The target was FliK, the bacterial flagellar hook-length control protein, possibly just one domain of it. The site in question was a surface made of helical residues and neighbouring loops.

Target sequence: MALRLSTGLRNMLLGTSSFKTIMQNGVIRIFPGVQPASADDGEGASPLLEITVSSGAFTPGTPTNGLNFAAPSAGACAKASGEVWSGAATTSGTAGWFRFYANDRTAGADTSHARFDGSVSTSGAQLNMSSTAITAGATTTIDSFVVTMPAS

The binder was a 124-residue nanobody, starting from: EVQLVESGGGLVQPGGSLRLSCAASGRTDGLLFMGWYRQAPGKGRELVAGIVIFLGATGYADSVKGRFTISRDNAKNTLYLQMNSLRPEDTAVYYCAFRGGDPDSPDDDYVEYWGQGTLVTVSS

All structures and binding outcomes here were computed, and none was measured experimentally. Numbering runs sequentially along each chain, without an antibody scheme. Each variant was built on the best design so far and compared with it.

With F54->I + L55->Y introduced into CDR2, binding was predicted to weaken. Neither the starting nanobody nor this variant could be placed reliably on the target, so contacts offered no explanation. The starting design stayed.

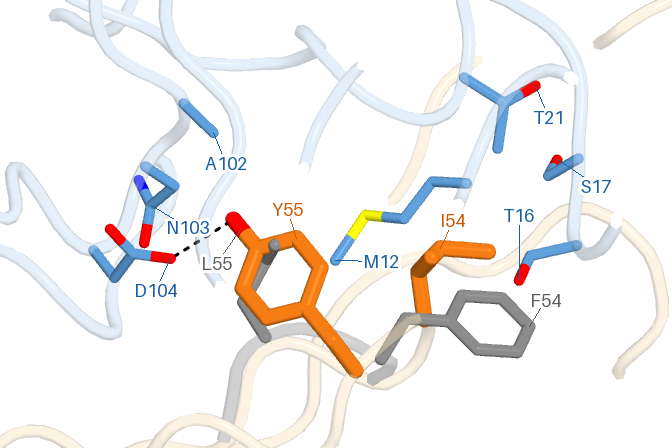
F54->I + L55->Y near target M12, T16, S17 and T21, with old side chains gray, new ones orange and target residues blue. The close-ups each come from a single predicted structure, whose polar contacts are dashed; some don't hold up in repeat predictions, and the text doesn't count them.

The model's output for L55->Y + R99->Q was impaired binding. This pair added an aromatic ring to CDR2 and removed a positive charge from CDR3, but gave no dependable binding geometry to interpret. It was dropped.

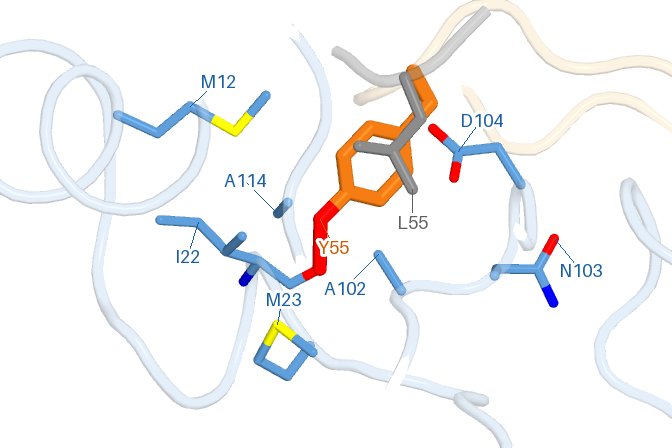
L55->Y with target M12, I22, M23 and A102.

The predicted effect of T28->L + F54->I was favorable. The nanobody now had a defined position, with its branched, hydrophobic I54 against target S17, while L28 in CDR1 made no consistent contact. Either mutation could have been responsible, and both were carried forward.

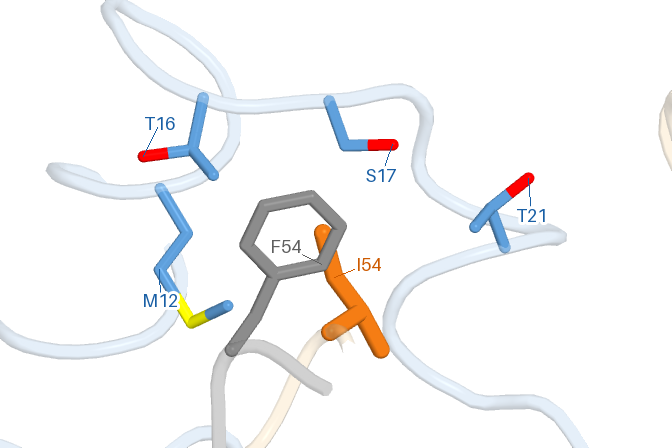
F54->I with target M12, T16, S17 and T21.

When F33->R went into CDR1, predicted binding weakened sharply. The binder's F33 had rested on target P63, and with arginine the complex was no longer well defined. A long, charged side chain was probably a poor partner for the nonpolar proline ring, and it was rejected.

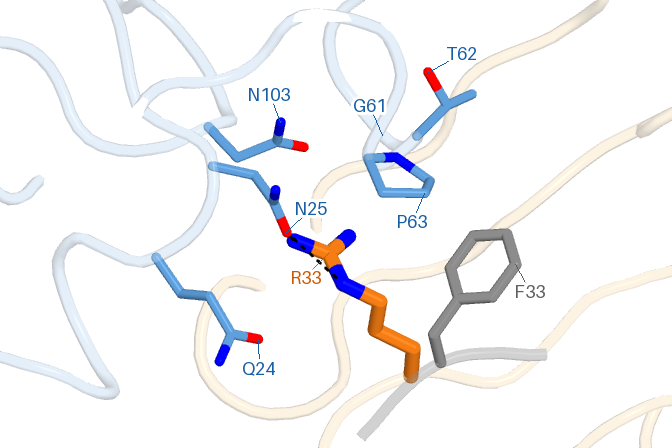
F33->R with target Q24, N25 and P63.

For F33->S + A57->S + R99->Q, the model reported improved binding, and all three were kept. The binder's smaller S33 still sat against target P63. Its position 57 gave up packing on target D104 and only grazed target G61 and N103, while position 99 exchanged packing on target P63 for a hydrogen bond to target N25, a natural pairing of two amides.

Elsewhere, framework Y37 gained a hydrogen bond to target T64, framework L47 met target T59, and V52 in CDR2 met target Q24. Less bulk around the proline may have let the nanobody seat better, though no single mutation could be credited.

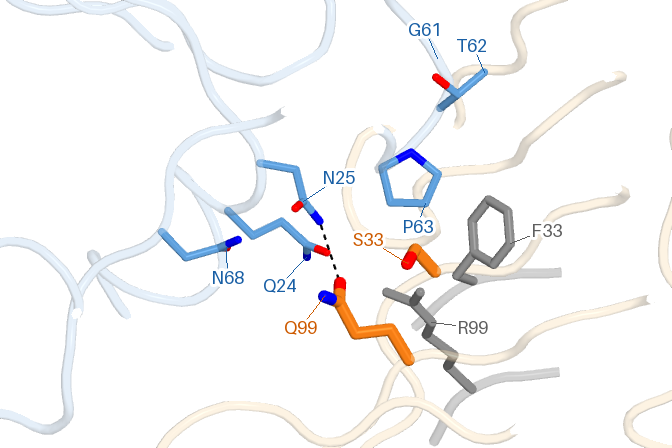
F33->S + R99->Q with target Q24, N25 and P63.

The computed effect of G50->L + I51->Y was strongly detrimental. In CDR2, G50 had lain lightly against target G61 and T62, and I51 had shared a backbone hydrogen bond with target G61. The variant lost its reliable placement, perhaps because added bulk held the backbones apart, and was discarded.

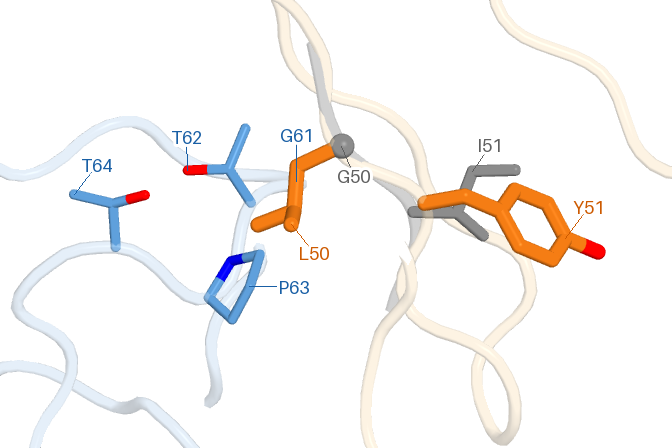
G50->L + I51->Y laid onto the earlier design's pose, with target G61, T62, P63 and T64.

With V52->L + D108->E, binding was predicted to become much weaker. The binder's V52 had nestled among target Q24, T62 and N103, while D108 in CDR3 had only brushed target K20 and A71. Each mutation added just one carbon, yet no convincing complex remained. Crowding at the more enclosed valine was a plausible cause. Neither was kept.

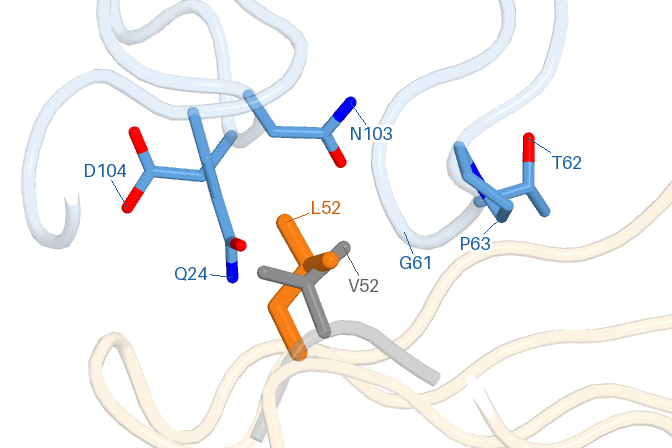
V52->L with target Q24, T62 and N103.

The model returned improved binding for G101->E, which was carried forward. Neither residue at this CDR3 position touched the target consistently, so the contacts did not explain the gain. Glutamate may have restrained the loop or changed its electrostatics.

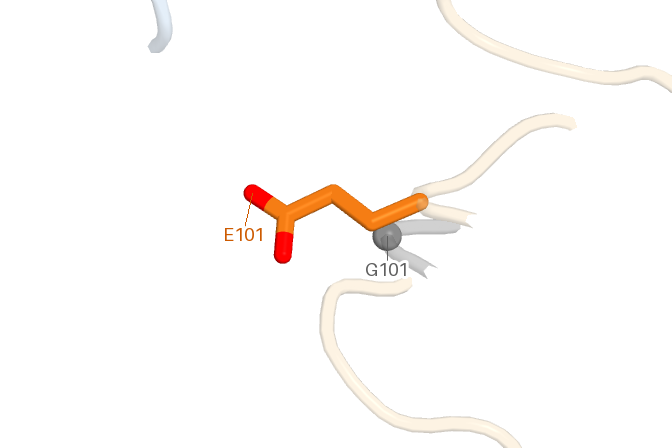
G101->E, with no target residue close enough to draw.

The predicted effect of L32->Q + S57->A was about neutral. In CDR1, glutamine lay against target Q24 as leucine had, and the binder's position 57 stayed peripheral, adding only a glancing contact with target D104. Both positions seemed to tolerate these changes in polarity, and the best design so far stood.

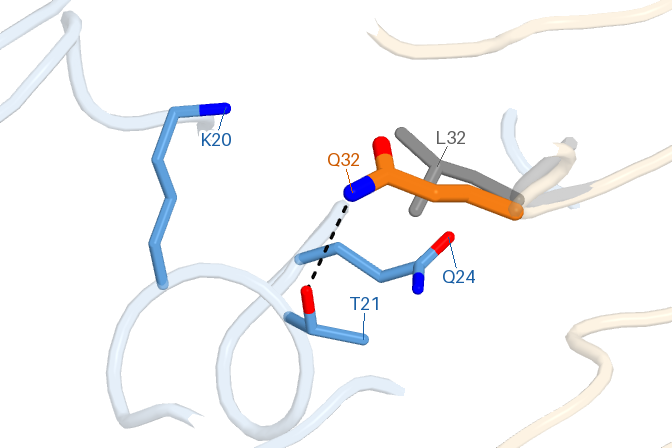
L32->Q with target K20, T21 and Q24.

Once I54->L + L55->Y was introduced, predicted binding improved, and both were kept. The binder's position 54 shifted from target T16, S17 and T21 to target T21 and I22. Its position 55 left target A102, N103 and D104 to lie against target M12 and hydrogen-bond to the backbone of target I22. Tyrosine can suit such a spot, offering a ring to methionine and a hydroxyl to exposed backbone.

The binder's G59 also gained a backbone hydrogen bond with target G61, while its V52 lost contact with target N103. L55->Y had appeared in two losing variants earlier, so its value may have depended on the surrounding sequence.

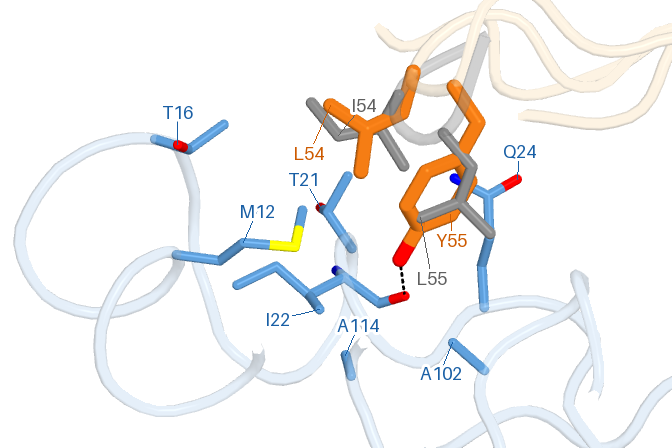
I54->L + L55->Y with target M12, T16, T21 and I22.

The model's output for D108->A was essentially unaltered binding. The binder's D108 had by now formed a backbone hydrogen bond to target K20 and leaned on target A71, whereas alanine only skimmed that lysine. Those contacts were apparently dispensable, but with nothing gained, D108 stayed.

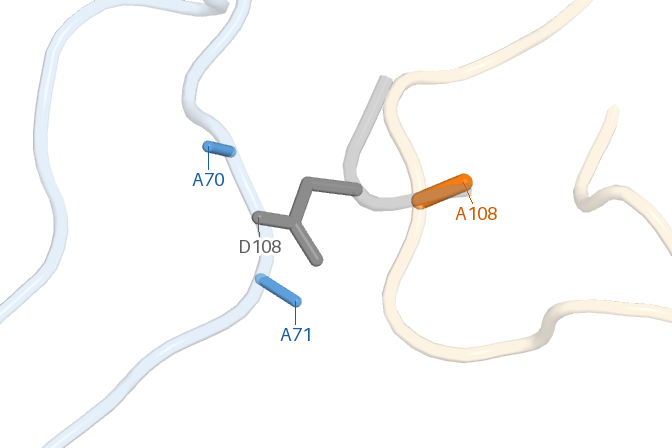
D108->A with target A70 and A71.

The computed effect of G30->D was detrimental, and it was dropped. This CDR1 position had no lasting target contact either way, but CDR3 contacts changed. The binder's E101 gained a salt bridge with target K20 as its Y110 lost packing there, and its D109 picked up target A70 but lost a hydrogen bond to the backbone of target G82. The cost was presumably indirect.

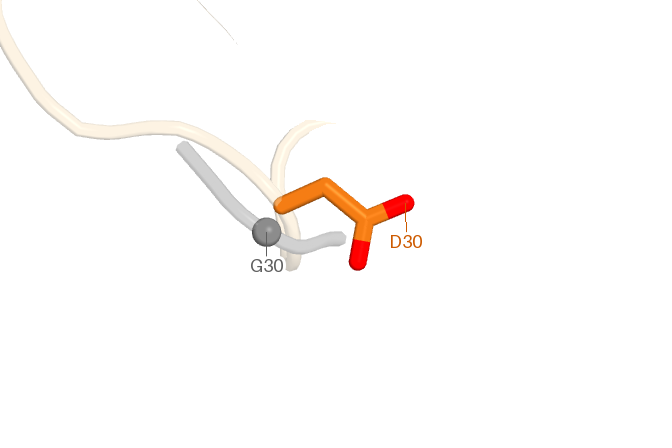
G30->D, with no target residue within drawing range.

With Y55->V + Q99->L, binding was predicted to fall steeply, and both were rejected. Valine lacked the ring and hydroxyl that had engaged target M12 and I22, and leucine's side chain could not hydrogen-bond to target N25. Either loss might explain why the nanobody no longer had a settled position.

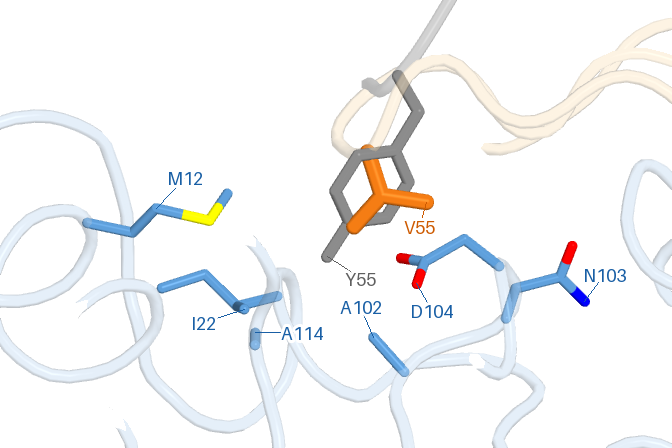
Y55->V with target M12, I22 and A102.

For M34->L + Y110->A, the model gave severely impaired binding. Position 34 in CDR1 kept its faint contact with target P63, but alanine in CDR3 lost the tyrosine's packing against target K20 and N68. The missing ring was the likelier cause, and a new salt bridge from binder E101 to target K20 did not rescue the variant. Neither mutation was kept.

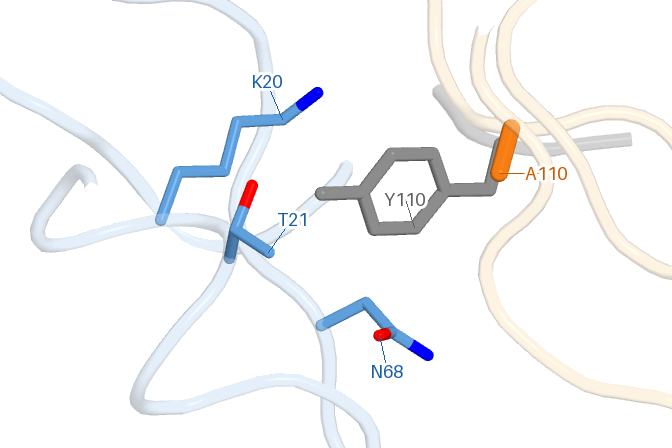
Y110->A with target K20, T21 and N68.

The predicted effect of G50->L + Y110->I was very unfavorable, with no trustworthy placement. Leucine added bulk where the binder's glycine had skirted target G61, T62 and P63, and isoleucine replaced the flat ring beside target K20 and N68. Either could have spoiled the fit, and both were discarded.

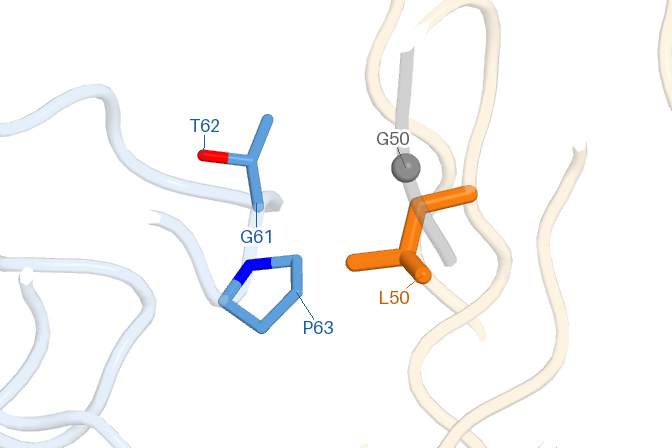
G50->L with target G61, T62 and P63.

When S33->E was introduced, predicted binding weakened greatly, so serine stayed. It had fitted against target P63, whereas glutamate left the complex undefined. Since arginine had also done badly here while phenylalanine was accommodated, charge of either sign seemed a likelier problem than size alone.

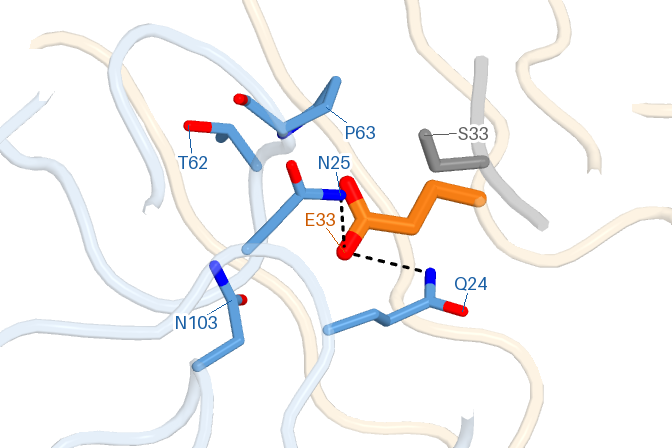
S33->E with target Q24, N25 and P63.

The model reported heavily impaired binding for Y55->N + G59->T, with no reliable complex, and the pair was dropped. Asparagine was probably too short to replace tyrosine at target M12 and I22, and threonine may have disturbed the backbone hydrogen bond between the binder's position 59 and target G61. Their effects could not be separated.

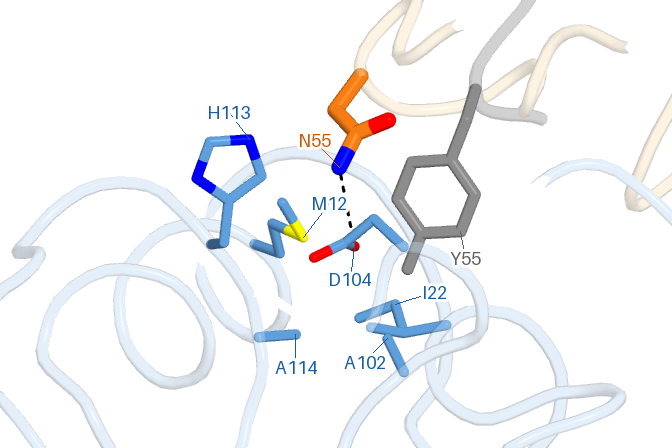
Y55->N with target M12, I22 and A102.

The best design overall was the one produced by I54->L + L55->Y, and it was predicted to bind far better than the start, with a confidently modelled interface. Relative to the start, it carried T28->L + F33->S + F54->L + L55->Y + A57->S + R99->Q + G101->E.

Its sequence: EVQLVESGGGLVQPGGSLRLSCAASGRLDGLLSMGWYRQAPGKGRELVAGIVILYGSTGYADSVKGRFTISRDNAKNTLYLQMNSLRPEDTAVYYCAFQGEDPDSPDDDYVEYWGQGTLVTVSS

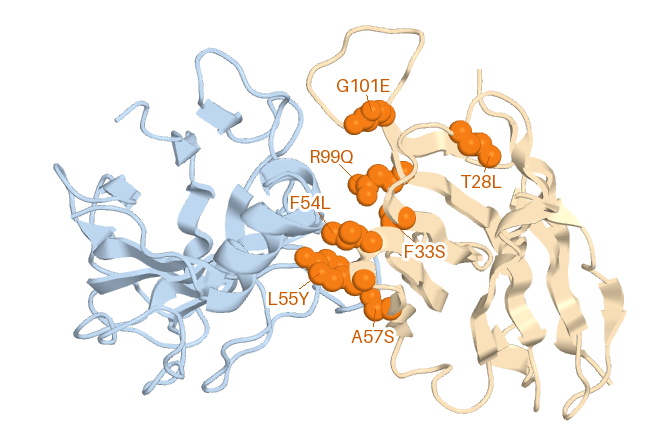
The whole final complex, with the target pale blue, the binder pale orange and side chains that differ from the start as orange spheres.

The predictions favored a binder that fitted closely along the target's T59 to T64 loop. That meant backbone hydrogen bonds from binder I51 and G59 to target G61, glycine at binder position 50, a compact valine at 52, an uncharged residue such as serine at 33, and support from framework Y37 and L47.

Around that core, they favored an amide at binder position 99 for target N25, an aliphatic side chain at 54 for target T21 and I22, and tyrosines at 55, for target M12 and I22, and at 110, for target K20 and N68. The binder's D109 added hydrogen bonds to target S81 and G82, though it was never varied. Glutamate was preferred to glycine at binder position 101, while 32, 57 and 108 tolerated some change.

The clearest things to avoid in the binder were a long, charged side chain at 33 and aspartate at 30. Extra bulk at 50, 51, 52 or 59, and replacing Y55, Q99 or Y110, also accompanied much weaker predicted binding, although those mutations were only tried in pairs.